Interviewer: How does a nanobody hold a surface where a helix of greasy and aromatic side chains lies between basic and acidic patches? That is the problem posed by UPF0102 protein HMPREF9083_0315 from Dialister.

The target is: MKKSEFGRYGEELAEKYLEKKGFKLLAKNFRRRHGEIDLIMQDGETWVFVEVKARTNKRFGEPIESVTPYKREHIRYCANMYLYMKQEEDRQVRFDVVEIMIYPGKEPVYRHVVNAF

The starting nanobody is: QVQLQESGGGLVQPGGSLRLSCAASGFTFSDYTMYWVRQAPGEGREWVSVIGAGDGPTYYADSVKGRFTIARDNVKNTLYLLMDSLKSDDTAVYYCAALHKSIILRRENLHWGQGTQVTVSS

This is the structural model for those sequences.
């Protein structure tokens, strides 16, 4: 599987996972010059900006990787642009991470970190 | 201290043009996303345009798209709004606002200017 196809597959898995938890999709791959948001979802009144981390060779029990301060800044910049475009200035917002471990012949394993940053 | 001062408003005929300016001081201007917001009498605020930090992208409300241009000069620490093809519906007080690129957009996190009146009347 090409790297771009793997990333897209991981995002599709994360979307469906979150939809089963009752989230609604607002946007995918929201991109600006200095950053990108993989998924934008709605959880009740809260708009959730999701970073998706898809892995194939992570060791069992290994901690989920933190989002770097540099990447946090870029994600927040993109989130602010999304809020502006939607004319939202008092919307409750949250930044989550969904990690997906993908193994041949097995169901994916999900870890969802709420308020990851 | 963040300080923002708008200027360039006034009375103009329909179809006319104006250039608004917002002079910024007390902060690193290029680290801030800058906004133009307007409020007509008896109405809520309307987000008019935004320009991202640094040389970031621009966005416009549908009501002004194609007629208004936002620009920033990071050397002079000045934000601009070039308004063409003005209509009576553009009559409002125009405010500039600033938000640090690392801060999430909420009303309480914005720094505001005092506003400049634009009146479009024949």
């Amino acid at each position: 599987m090409k790297k771009s196809e793997f990333g897209r597959y991981g995002e599709e898995l994360a979307e469906k996972y979150l939809e089963k938890k009752g989230f609604k999709l607002l946007a995918k791959n929201f991109r600006r010059r200095h950053g990108e948001i993989d998924l934008i979802m709605q959880d009740g009144e809260t708009w959730v900006f999701v970073e998706v981390k898809a892995r194939t060779n992570k060791r069992f029990g290994e901690p989920i990787e933190s989002v770097t301060p540099y990447k946090r800044e870029h994600i927040r910049y993109c989130a602010n642009m999304y809020l502006y475009m939607k004319q939202e200035e008092d919307r409750q917002v949250r930044f989550d991470v969904v990690e997906i471990m993908i193994y041949p012949g097995k169901e994916p394993v999900y870890r969802h970190v709420v308020n990851a940053f | 201290q963040v300080q923002l001062q708008e200027s360039g408003g006034g009375l103009v005929q329909p179809g006319g043009s104006l250039r608004l300016s917002c002079a910024a001081s007390g902060f690193t201007f290029s680290d801030y996303t800058m906004y133009w917001v307007r409020q007509a009498p008896g109405e809520g605020r309307e987000w008019v345009s935004v320009i991202g930090a640094g040389d970031g992208p621009t966005y416009y409300a549908d009501s002004v798209k194609g007629r208004f241009t936002i620009a920033r000069d990071n050397v002079k620490n000045t934000l601009y709004l070039l308004m063409d093809s003005l209509k009576s519906d553009d009559t409002a007080v125009y405010y500039c606002a600033a938000l640090h690129k690392s801060i999430i957009l909420r009303r309480e996190n914005l720094h505001w200017g005092q506003g400049t009146q634009v009146t479009v009347s024949s």

Designer: Every structure and binding effect here comes from computational prediction, not laboratory measurement. Numbering runs sequentially along each chain, without an antibody scheme, and each design modifies the baseline, the best so far.

Interviewer: In the binder's CDR3 loop, Ile104 rests against target Leu83, Val93 and Phe95. Does I104L improve binding?

Designer: No, predicted binding stays about the same, so Ile104 stays. Leucine loses Leu83 but still reaches the other two, which may suffice.

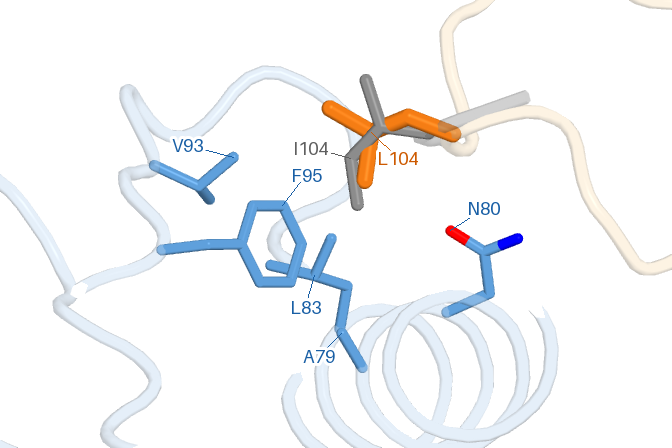
I104L beside target Leu83, Val93 and Phe95, with the old side chain gray, the new one orange and target residues blue. Each close-up shows one of several predicted models, with close polar atoms joined by dashes; the text follows the consensus of the predictions, so the two can differ.

Interviewer: In CDR2, Pro57 touches target Tyr77, while Tyr59 hydrogen-bonds to target Arg32 and touches Met81 and Tyr84. Could P57E with Y59K tighten the hold?

Designer: Yes, the modelled hold is tighter, making this the baseline. Glu57 forms a salt bridge with target Arg32 and hydrogen bonds to Tyr77 and the Arg33 backbone. That plausibly outweighs placing positive Lys59 near Arg32, though neither substitution is isolated.

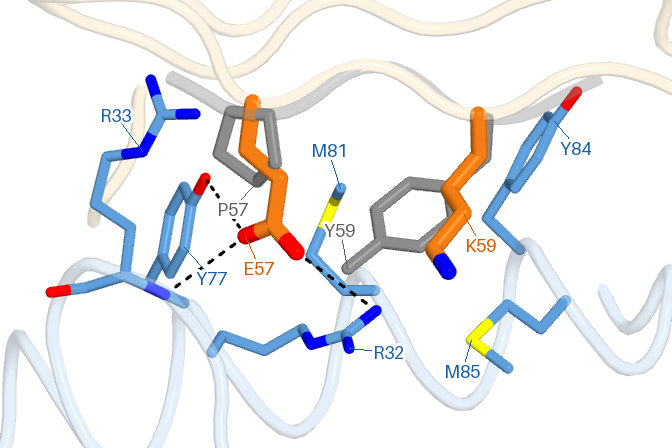
P57E and Y59K near target Arg32, Arg33, Tyr77 and Tyr84.

Interviewer: Binder Glu57 has that network, and Arg107 pairs with target Glu89 and Asp90. Is E57I with R107Y an improvement?

Designer: No, predicted binding declines sharply, and no reliable bound arrangement emerges. Removing charged partners for both patches is a likely cause.

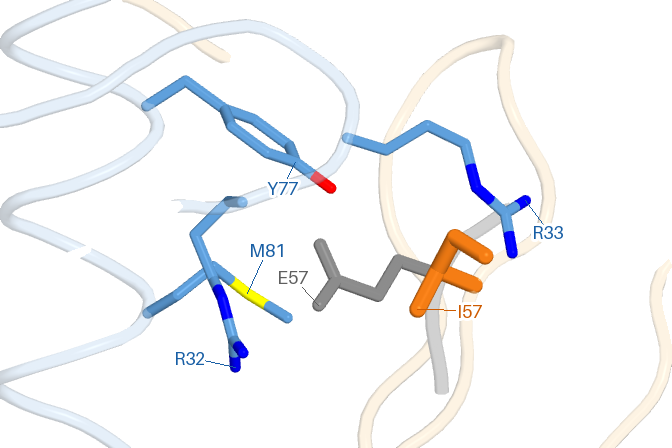
E57I laid onto the earlier design's pose, near target Arg32, Arg33, Tyr77 and Met81.

Interviewer: Binder Gly52 grazes target Tyr77, and Leu105 nestles against Asn80, Leu83 and Tyr84 on the target helix. Does G52T with L105I retain less affinity?

Designer: Yes, it is predicted to retain less. Thr52 meets Tyr77, but Ile105 trades target Tyr84 for Glu89, perhaps a poorer match for a hydrocarbon.

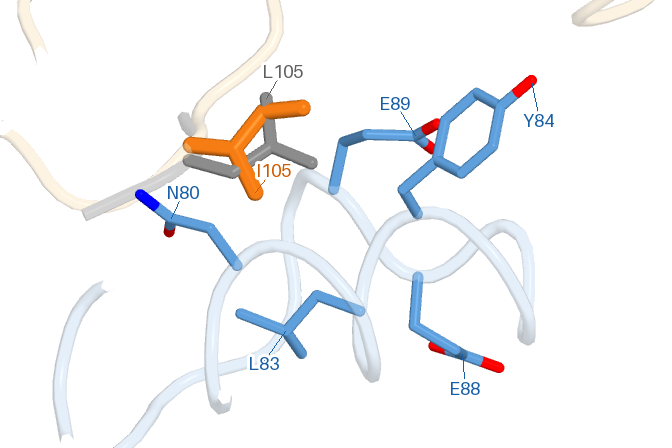
L105I among target Asn80, Leu83, Tyr84 and Glu89.

Interviewer: Thr33 in CDR1 also skims target Tyr77. Does T33L, with L105H at that helix contact, bind better?

Designer: No, it is expected to bind far worse. Leu33 only brushes target Asn80. His105 hydrogen-bonds to the target's Glu88 backbone but leaves Leu83 and Tyr84, suggesting a costly loss of hydrophobic packing.

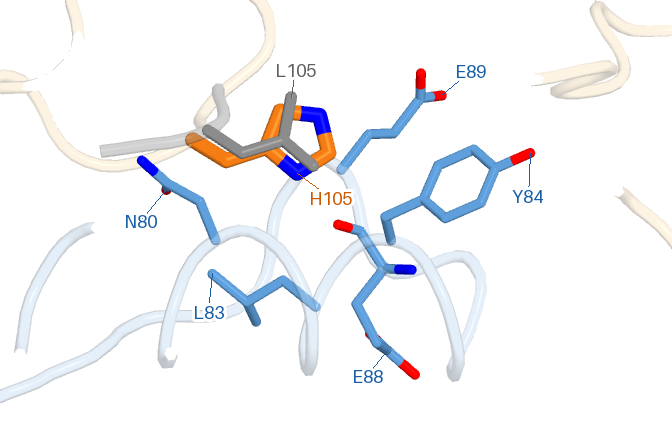
L105H near target Leu83, Tyr84 and Glu88.

Interviewer: Binder Lys101 makes a salt bridge with target Glu73. Could K101R grip more tightly?

Designer: No, the computed grip is similar, and lysine stays. Arginine touches Glu73 without the bridge, so that pairing seems dispensable.

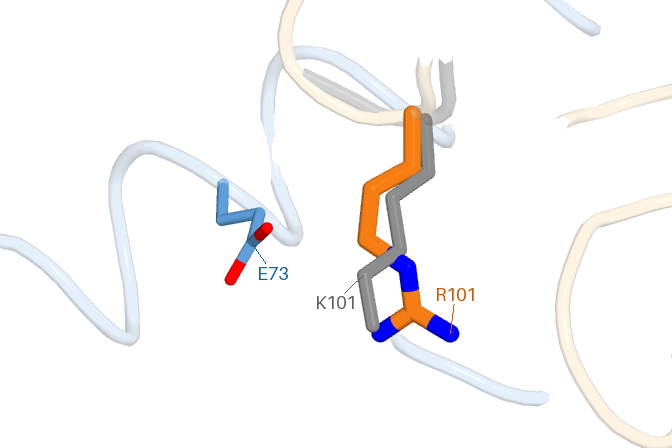
K101R beside target Glu73.

Interviewer: Back to binder Glu57 and Arg107, which bridge to the target's basic and acidic patches. Does E57Y with R107N improve on the baseline?

Designer: No, predicted binding falls steeply. Tyr57 hydrogen-bonds to target Arg32, while Asn107 hardly reaches Glu89 or Asp90. Neutral polar groups apparently cannot replace both charges.

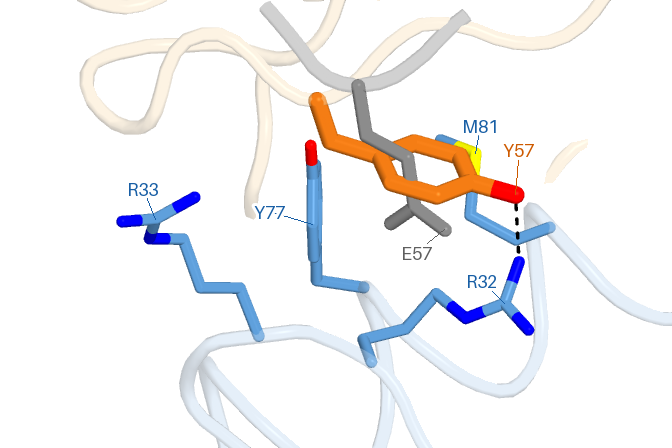
E57Y near target Arg32 and Met81.

Interviewer: Binder Lys59 lies against target Tyr84, close to Arg32. Does K59D cost affinity?

Designer: No, predicted affinity rises, and this becomes the baseline. Asp59 keeps the Tyr84 contact, adds a backbone hydrogen bond to it and forms a salt bridge with Arg32. Relieving repulsion between positive charges probably helps.

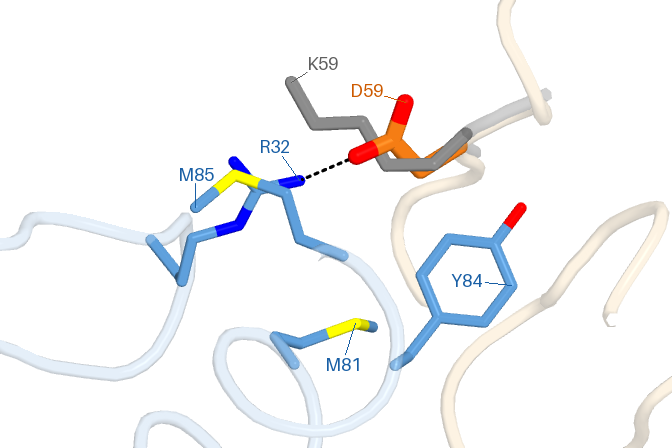
K59D beside target Arg32 and Tyr84.

Interviewer: Binder Gly52 now skims target Tyr77 and Met81, and Leu105 still meets the helix. Does G52Y with L105I increase binding?

Designer: No, modelled binding is much worse. Tyr52 reaches target His34 and Tyr77, but Ile105 again leaves Tyr84, and binder Trp47 loses target Gln87. Either substitution could be responsible.

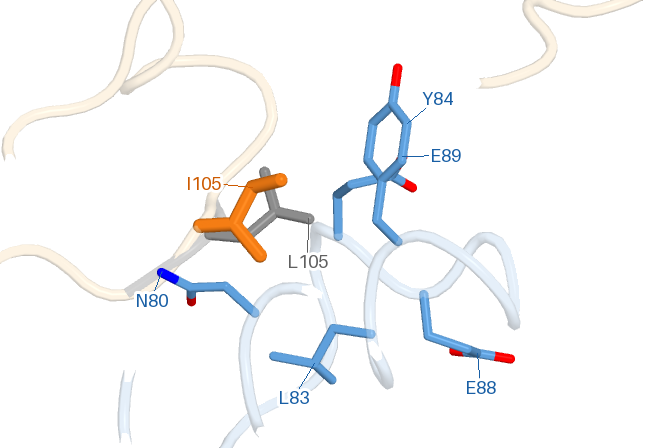
L105I near target Leu83, Tyr84 and Glu89.

Interviewer: Could L105I alone, at that same helix contact, give a firmer hold?

Designer: No, the predicted hold is far looser. Ile105 keeps target Asn80 and Leu83 but exchanges Tyr84 for Glu89, and binder Arg45 loses its bridge to Glu89. Isoleucine branches nearer the backbone than leucine, so shape appears to matter as well as greasiness.

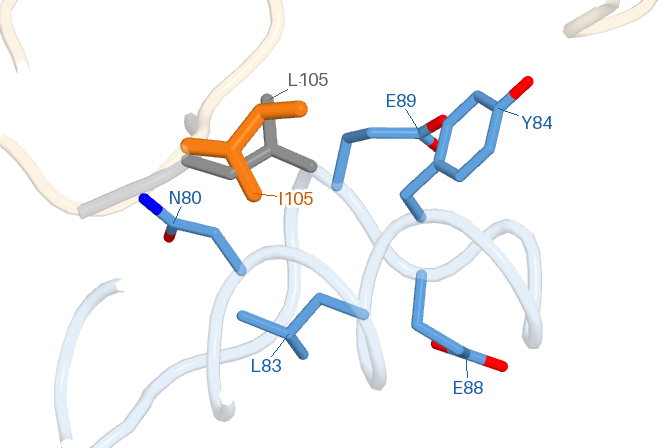
L105I with target Asn80, Leu83, Tyr84 and Glu89.

Interviewer: Binder Ile103 and Leu105 both make backbone hydrogen bonds to target Asn80. Does I103Y with L105D improve matters?

Designer: No, predicted binding drops greatly, with no dependable placement of the binder. A charge beside target Leu83 and Tyr84 is plausibly unfavorable, although Tyr103 may contribute.

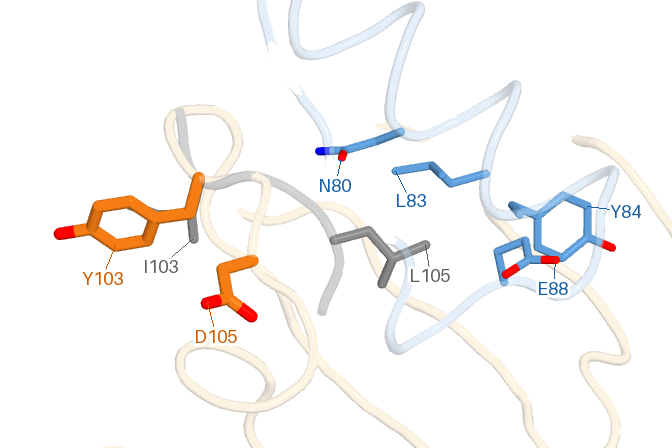
I103Y and L105D laid onto the earlier design's pose, near target Asn80, Leu83 and Tyr84.

Interviewer: Binder Ser102 brushes target Glu73 and Arg76. Does S102R, with L105V at the helix contact, retain less affinity?

Designer: Yes, far less in the prediction. Arg102 scarcely meets Arg76, and Val105 misses target Tyr84 as isoleucine does, which may explain the loss.

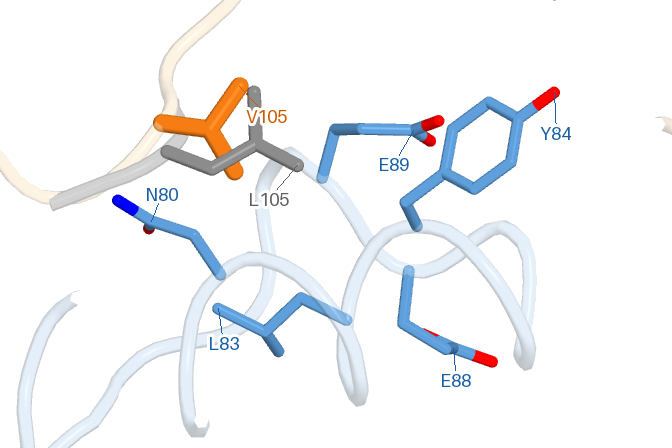
L105V among target Asn80, Leu83, Tyr84 and Glu89.

Interviewer: Binder Leu99 grazes target Asn80, while Arg107 lies against target Glu89, their backbones hydrogen-bonded. Does L99T with R107Y bind better?

Designer: No, computed binding is far worse, and the complex is too uncertain to read contacts from. Losing Arg107 is a recurring suspect, but it has not changed alone.

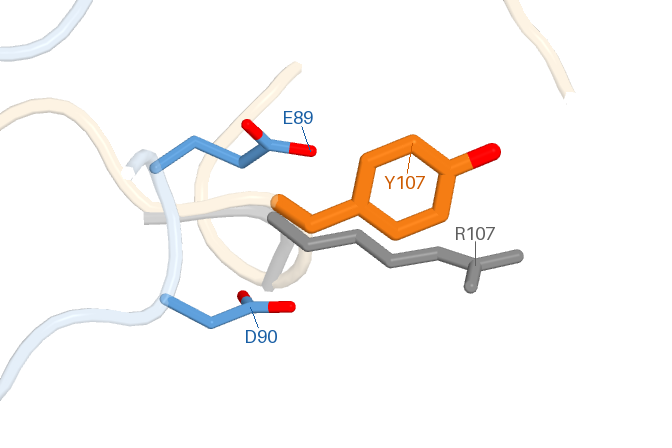
R107Y beside target Glu89 and Asp90.

Interviewer: Binder Asp59 bridges to target Arg32, and Arg106 contacts target Asp90 and the Arg91 backbone. Could D59W with R106K tighten the hold?

Designer: No, the expected hold is similar, so the baseline stands. Lys106 makes little contact, while Trp59 covers target Met81, Tyr84 and Met85. Packing may compensate for the salt bridge, and tryptophan also avoids lysine's repulsion.

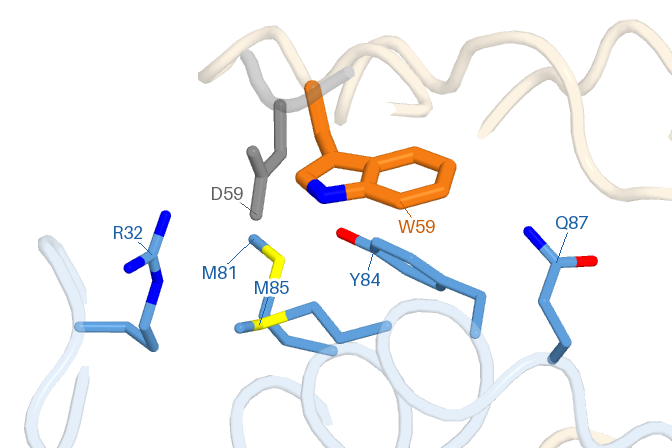
D59W near target Arg32, Met81, Tyr84 and Met85.

Interviewer: Binder Ile103 bonds to target Asn80 through its backbone. Is I103V an improvement?

Designer: No, predicted binding is on a par, and the baseline is unchanged. Valine keeps that bond, which presumably needs no extra carbon in the side chain.

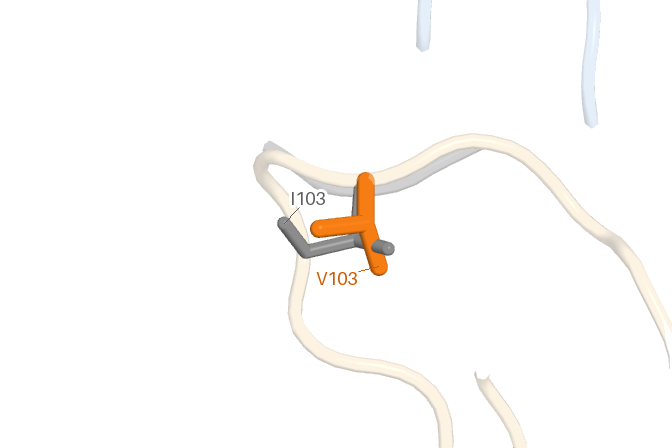
I103V, with no target residue close enough to be drawn.

Interviewer: Binder Val50 sits against target Met81 and Tyr84. Does V50A lower affinity?

Designer: Yes, modelled affinity is lower. Alanine loses Tyr84 and only skims Tyr77 and Met81, probably leaving the space underfilled.

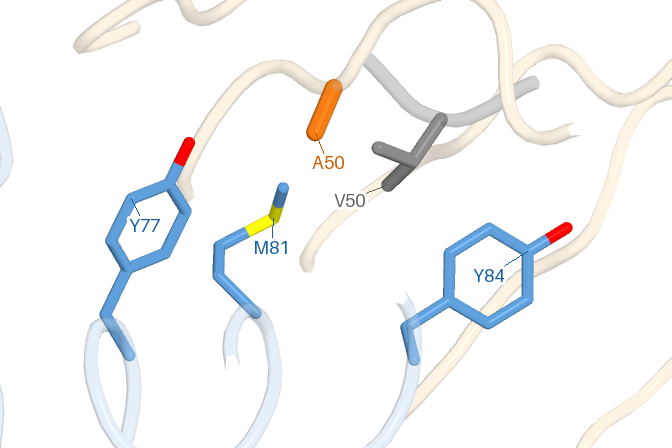
V50A near target Tyr77, Met81 and Tyr84.

Interviewer: Binder Gly52 has only glancing contact with target Tyr77 and Met81, and Ile103 has its backbone bond to Asn80. Does G52S with I103V bind better?

Designer: Yes, predicted binding goes up, and both are kept. Ser52 settles against Tyr77, while Val103 preserves the bond. Since I103V alone changes little, serine probably supplies the gain.

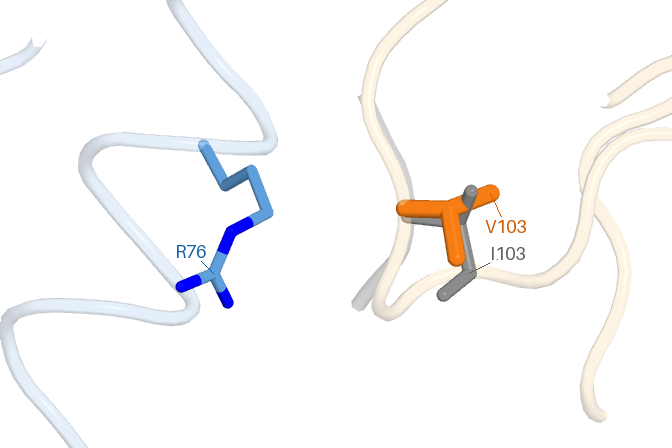
I103V near target Arg76.

Interviewer: Which design is best overall?

Designer: This last one, carrying G52S, P57E, Y59D and I103V. It is predicted to bind far better than the start, with a confidently modelled interface.

Its sequence is: QVQLQESGGGLVQPGGSLRLSCAASGFTFSDYTMYWVRQAPGEGREWVSVISAGDGETDYADSVKGRFTIARDNVKNTLYLLMDSLKSDDTAVYYCAALHKSVILRRENLHWGQGTQVTVSS

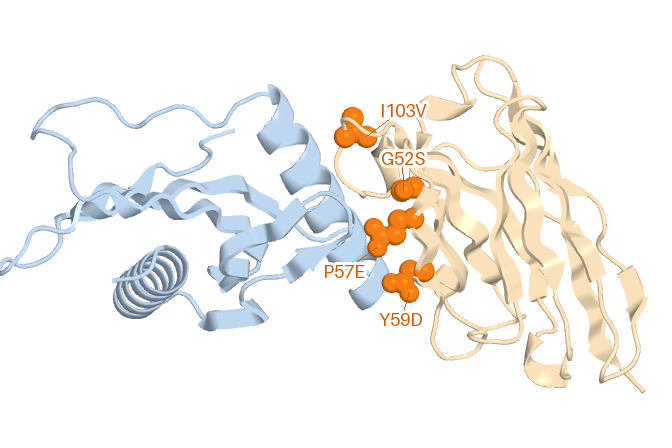
The final complex, target pale blue and binder pale orange, with side chains that differ from the start as orange spheres.

Interviewer: What does this target want from a binder?

Designer: The predictions favor acidic CDR2 residues facing target Arg32 and Arg33: Asp55, Glu57 and Asp59, although tryptophan appears tolerated at 59. Against the target helix they favor binder Val50, a small serine at 52 and especially leucine at 105. Binder Tyr35 and Trp47 also flank target Tyr84, but are never varied.

In CDR3, either isoleucine or valine suits 103, and either isoleucine or leucine suits 104. Arg107 seems worth keeping opposite target Glu89 and Asp90, though that evidence comes from paired substitutions. The predictions argue against lysine at 59, shrinking Val50, removing the charges at 57 and 107 together, and replacing Leu105, even with its isomer isoleucine.